User: The target is the periplasmic mercury ion-binding protein from Pseudomonadota: MRKLLIAALAALPLAALAATPKTVTLEVQNMTCKLCPITVKKSLEKVPGVNAVEVDFDKKTATVTYDPDKAQPEALTEATTNAGYPSAVQK

The starting design is an antibody Fv: VH: QVQLVQSGAEVKKPGASVKVSCKAFGYTFTKHFMHWVRQAPGQGLEWVGWINPKNGNTRYAQKFQGRVTMTRDTSISTAYMELSRLRSDDTAVYYCARLSVERGFALDSWGQGTMVTVSS VL: DIQMTQSPSSVSASVGDRVTIACQASQYINNYLNWYQQRPGKAPQLLIYKASTLQSGVPSRFSGSGSGTDFTLTINSLQPEDFATYYCQQSDSDPTTFGGGTKLEIK

Backbone model:
Amino acid sequence: MRKLLIAALAALPLAALAATPKTVTLEVQNMTCKLCPITVKKSLEKVPGVNAVEVDFDKKTATVTYDPDKAQPEALTEATTNAGYPSAVQK
Amino acid sequence: QVQLVQSGAEVKKPGASVKVSCKAFGYTFTKHFMHWVRQAPGQGLEWVGWINPKNGNTRYAQKFQGRVTMTRDTSISTAYMELSRLRSDDTAVYYCARLSVERGFALDSWGQGTMVTVSS
Amino acid sequence: DIQMTQSPSSVSASVGDRVTIACQASQYINNYLNWYQQRPGKAPQLLIYKASTLQSGVPSRFSGSGSGTDFTLTINSLQPEDFATYYCQQSDSDPTTFGGGTKLEIK
């Protein structure tokens, strides 16, 4: 009984390890105030599948680590845009 | 092909209001901010503000705050700019222009302009 | 607000000449600097975005350069259809602001 429950829980971590996270950098317009990085970060963190967000105020960028099975770059740019910060994937 | 078609010229008295329309063609209207820019005769370009057509959020230049209202009707892909308490120095061509995030946040498509003349 | 200073305010040149127009921002704007052409009686049209990238359909005789605060537009081998007013614009932040314009007159 206890051994089967542990085995089932162990299988769940293996399935999670199959997902390879991706990283994308967004160029962000209007990031000119000291609280702007917080708002940008929060808007991205609300997107399902986002694992980490790093905002660089000096470069006006947001670097997002995400699960590609749950999120796509278009959802990330839409999130900041709807918060008043238009963005595009940096290339 | 992206096209922005604006309403026709307007002649107004001081103290009146004007509402300019901008109908969008050839793209998904809600995916791009719409900017408004004006140009007085013989003068340069002056930003008035923007609207996010998806949610209706706006931002206006300080000098127009309290006199300008930007709205949209997503069902007909049309943006509007209303300027109230008109005065002679509001005489200008008013342009709508589409924001392109993939083109460096430039205004990559412009309407033909709407001349608004304010004279007593 | 970011002030954009554009010079010269006007220039006369001959067909085939090279013309350079300068634009200076009052603070750092990275490469978020765009150029527009406006022919008499017409709306502005995007020429160059992100300081140096030509918009689709723009002839290769147009080029842009610069970053930070100092930018230039260059027209190589000036053509009669290039008679227009040229504006720079910073797209870094609200309020987006334009240079005062440069009127290009063909001799």

How does it sit on the target?

Model: All structures and binding effects here are predictions; none is measured. HC and LC mark the antibody's heavy and light chains, residues without a prefix are the target's, and numbering is sequential along each chain.

HC F33, HC L99, HC V101 and HC F105 gather around the target's loop residue P86, while HC K54 forms a salt bridge with helix residue E78. LC Y32 and LC K50 engage E27 on a strand, and CDR-L3 meets Q29, N30, T32 and K60. This design is the first reference, and any step that improves on the reference replaces it.

User: Describe the change in predicted affinity resulting from HC F33T.

Model: Predicted affinity falls sharply. The CDR-H1 phenylalanine rests against T81 and P86, and with threonine the antibody cannot be placed reliably. A small polar side chain probably cannot cover the same surface.

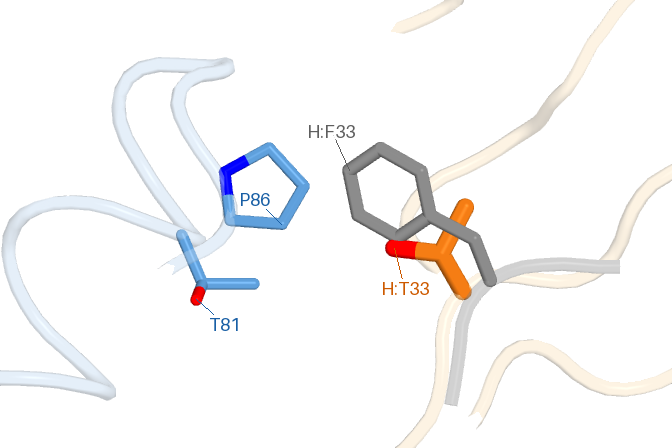
HC F33T beside T81 and P86, with the old side chain gray, the new one orange and target residues blue. Each close-up shows one of several predicted models, with close polar atoms joined by dashes; the description keeps to bonds found in a majority of the models.

User: Does LC S91K make the modelled binder stickier?

Model: No, it is predicted to be far less sticky. This CDR-L3 serine hydrogen-bonds to Q29 through its backbone. Lysine has the same backbone, so its length or charge may be the trouble, though no dependable complex emerges to show it.

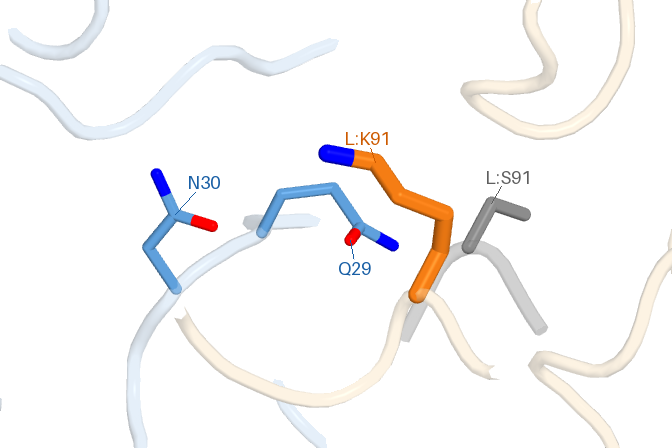
LC S91K with target Q29 and N30.

User: Is HC L99V expected to increase affinity?

Model: No, a large decrease is expected. The CDR-H3 leucine lies against P86, and the valine variant has no trustworthy binding geometry. Valine is also hydrophobic, but it is shorter and may not reach the proline ring.

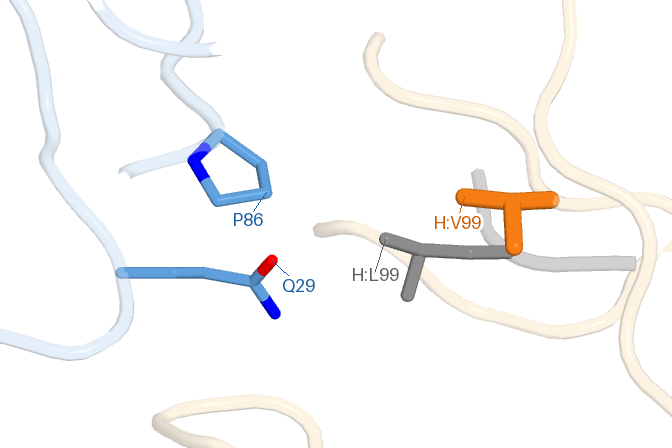
HC L99V with target Q29 and P86.

User: Say whether LC D94P raises predicted binding.

Model: It doesn't; predicted binding drops steeply. The CDR-L3 aspartate touches N30 and hydrogen-bonds to it through both backbone and side chain. Proline leaves the docking uncertain. It has no backbone NH or polar side chain and restricts the loop's shape, any of which could disrupt that pairing.

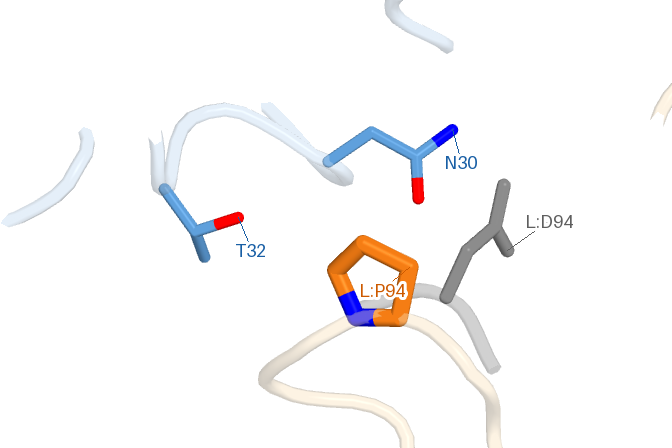
LC D94P with target N30 and T32.

User: How does predicted affinity change with HC N52H?

Model: Predicted affinity rises. The CDR-H2 asparagine only grazes T81 and N82, whereas histidine settles against both helix residues and hydrogen-bonds to N82. HC F33 also gains contact with G84. The larger, still polar ring seems to fill spare room, and this design becomes the reference.

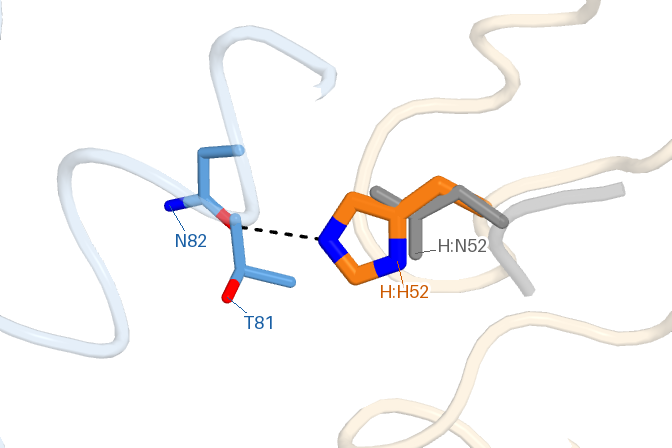
HC N52H with target T81 and N82.

User: Is the binder predicted to be stickier with HC L99T?

Model: No, much less sticky in the prediction. Replacing the leucine that meets P86 again yields no reliable complex. Threonine shares valine's short, branched shape, which supports the idea that reach matters here.

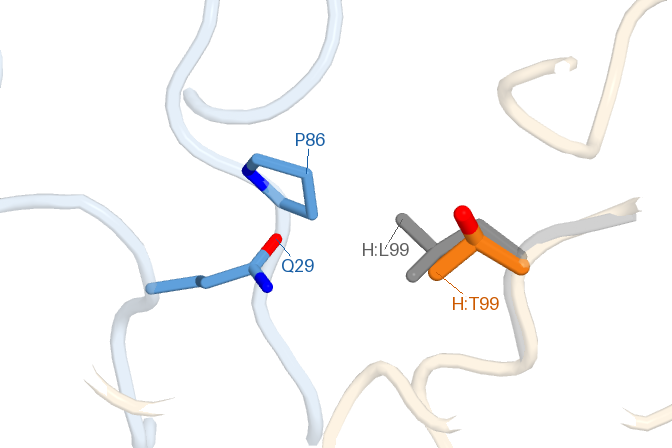
HC L99T laid onto the earlier design's pose, with target Q29 and P86.

User: Should we expect higher affinity from HC N57Y?

Model: No, a decrease is expected. This CDR-H2 asparagine hydrogen-bonds to the backbone of N82, while tyrosine finds no lasting contact. A compact amide apparently suits that spacing better than a long aromatic side chain.

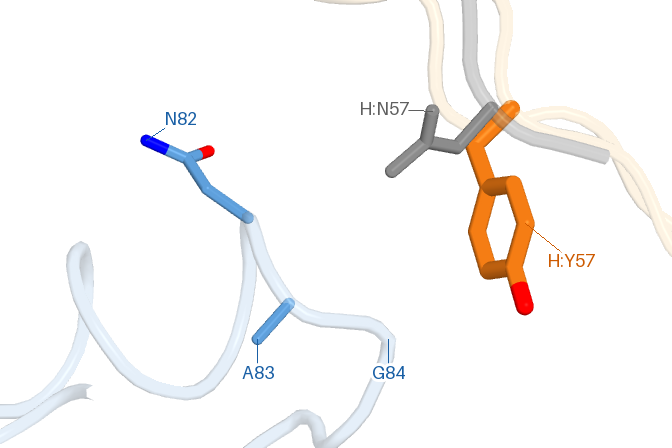
HC N57Y with target N82, A83 and G84.

User: Say whether HC F33T raises predicted binding now that HC H52 is present.

Model: It doesn't; it lowers predicted binding greatly. Phenylalanine spans T81, G84 and P86, but threonine merely brushes T81. HC V101 also loses P86, suggesting that the ring helps seat the neighboring loop.

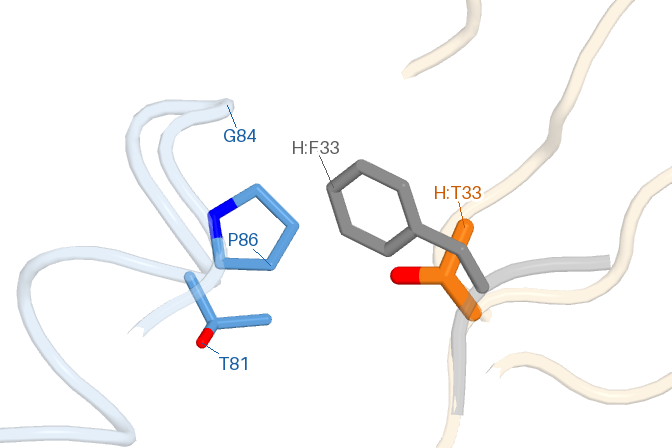
HC F33T with target T81, G84 and P86.

User: Describe what LC D94T does to predicted affinity.

Model: Predicted affinity rises. In the current reference, aspartate touches N30 but hydrogen-bonds to it only through the backbone. Threonine keeps that bond and adds another, perhaps because its hydroxyl is better placed than the carboxylate. The reference now carries HC N52H and LC D94T.

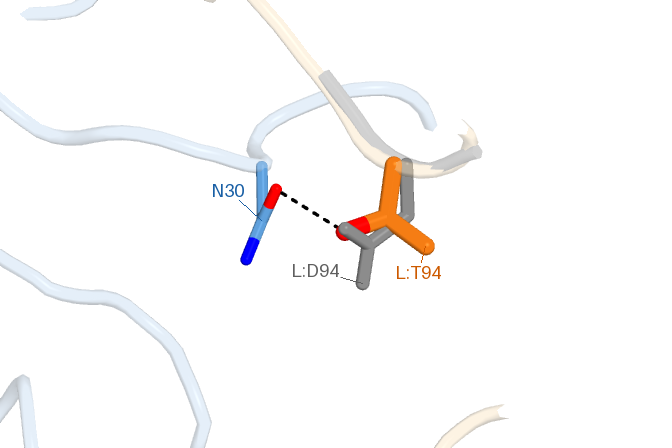
LC D94T with target N30.

User: Does HC K54Y make the modelled binder stickier?

Model: No, it is predicted to be about equally sticky. This CDR-H2 position gives up its salt bridge to E78, while both the tyrosine and HC H52 pick up packing against N82. The gains plausibly offset the loss, and the mutation is not kept.

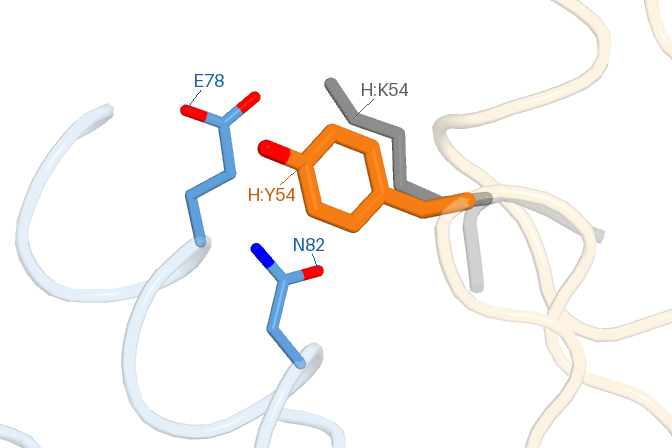
HC K54Y with target E78 and N82.

User: Is the reversion HC H52N expected to increase affinity?

Model: No, a large decrease is expected. Asparagine manages a hydrogen bond to N82 here, but the packing against T81 disappears, and HC F33 loses G84. That points to histidine's bulk as its main advantage.

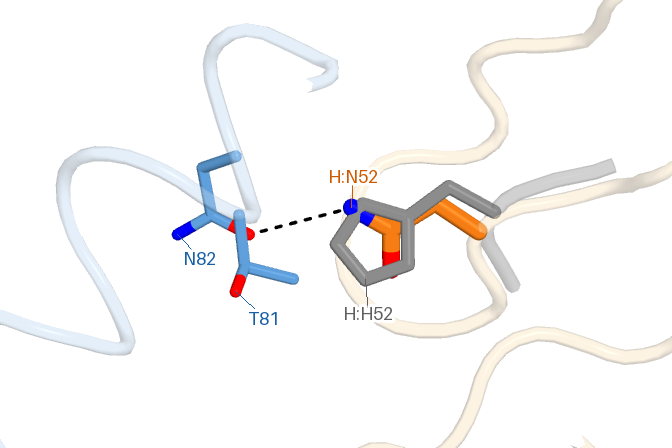
HC H52N with target T81 and N82.

User: Say whether HC V101I raises computed binding.

Model: It doesn't; computed binding is far weaker. The CDR-H3 valine fits against P86, S87 and A88, and isoleucine retains only the two strand residues. One extra carbon may be enough to shift it off the proline.

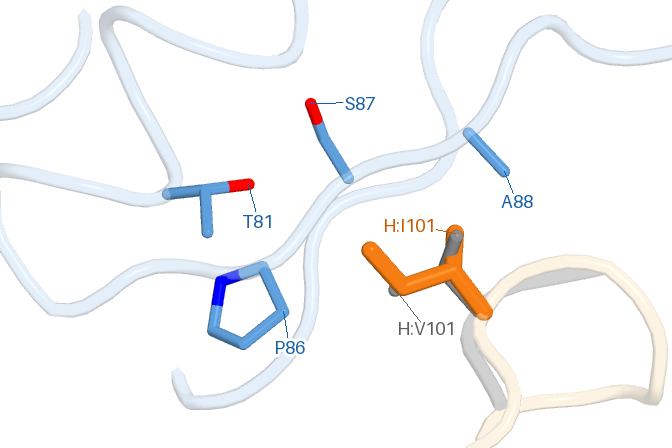
HC V101I with target T81, P86, S87 and A88.

User: What happens to predicted affinity with LC D92Y?

Model: Predicted affinity falls a long way. The CDR-L3 aspartate forms a salt bridge with K60 and pairs backbone to backbone with N30. Tyrosine instead leans on K60 and hydrogen-bonds to the backbone of D58. LC S93 also loses T32, and LC T94 loses its backbone bond to N30, so trading the charge for a bulky ring seems to unsettle the loop.

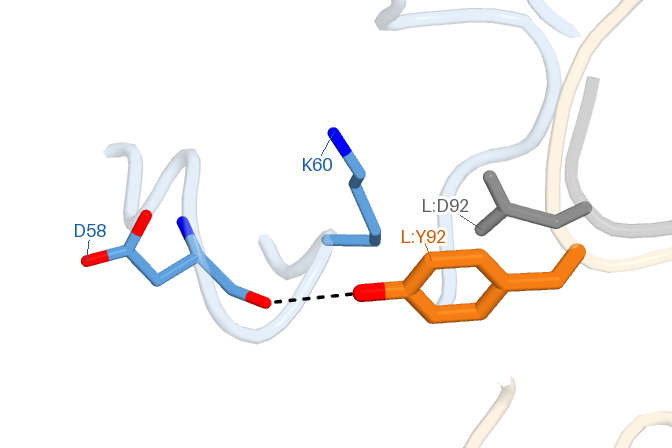
LC D92Y with target D58 and K60.

User: Does HC H52I make for a stickier binder in the predictions?

Model: No, its modelled stickiness is about the same. Isoleucine rests on N82, without histidine's hydrogen bond or T81 contact. HC K31 takes over the E78 salt bridge from HC K54, which now touches N82, while HC F105 loses V28 and LC S93 loses T32. Nonpolar bulk can apparently substitute, given some rearrangement, but the reference keeps histidine.

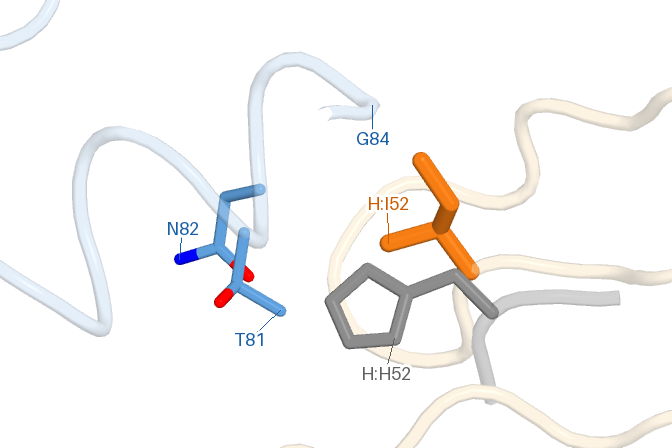
HC H52I with target T81, N82 and G84.

User: Is an affinity gain expected from LC S91Q?

Model: No, a decrease is expected. Glutamine bonds to Q29 through its side chain, replacing serine's backbone bond. Meanwhile LC D92 loses its backbone pairing with N30, HC V101 loses S87, and HC F105 loses V28. As with lysine, a longer side chain may crowd this spot.

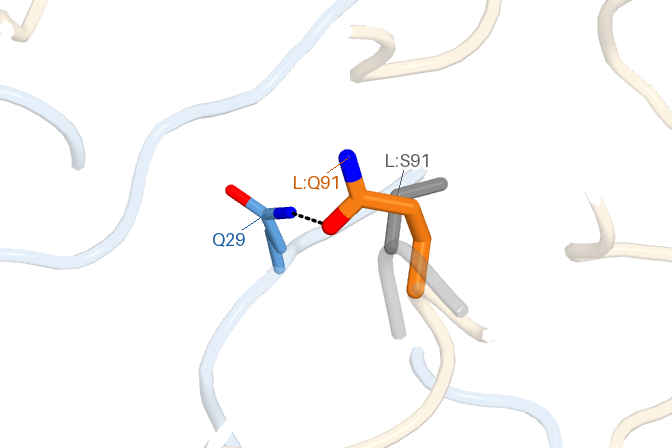
LC S91Q with target Q29.

User: Which design comes out best overall?

Model: The one carrying HC N52H and LC D94T. It is predicted to bind far better than the start, with moderate confidence in the modelled interface. Its sequence is: VH: QVQLVQSGAEVKKPGASVKVSCKAFGYTFTKHFMHWVRQAPGQGLEWVGWIHPKNGNTRYAQKFQGRVTMTRDTSISTAYMELSRLRSDDTAVYYCARLSVERGFALDSWGQGTMVTVSS VL: DIQMTQSPSSVSASVGDRVTIACQASQYINNYLNWYQQRPGKAPQLLIYKASTLQSGVPSRFSGSGSGTDFTLTINSLQPEDFATYYCQQSDSTPTTFGGGTKLEIK

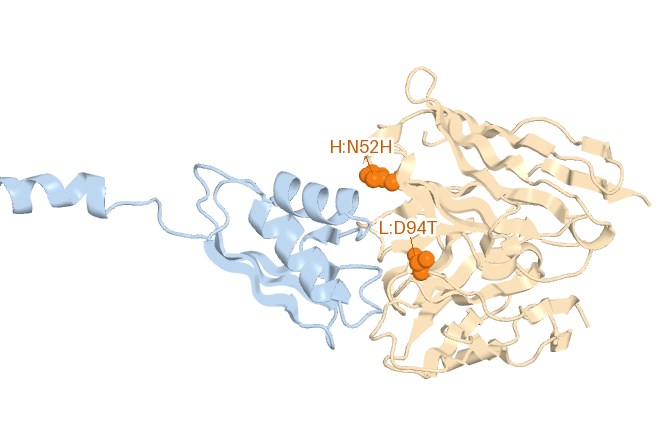
The whole final complex, with the target pale blue, the binder pale orange and the side chains changed by HC N52H and LC D94T as orange spheres.

User: What does this target want from a binder?

Model: The predictions favor a closely fitted hydrophobic cluster around P86: an aromatic ring at HC 33, leucine's reach at HC 99 and valine's compactness at HC 101. HC F105 completes the cluster, and LC Y32 and LC K50 hold E27, though no step tests those three.

Against the helix, they favor histidine or isoleucine over asparagine at HC 52, and a small amide over tyrosine at HC 57. HC 54 accepts either lysine or tyrosine. Along the Q29 and N30 loop, they favor compact polar residues that preserve backbone hydrogen bonds: serine at LC 91, aspartate at LC 92 facing K60, and threonine at LC 94.

They argue against shrinking HC 33 or HC 99, enlarging HC 101 or LC 91, replacing the LC 92 acid with a bulky aromatic, and putting proline at LC 94.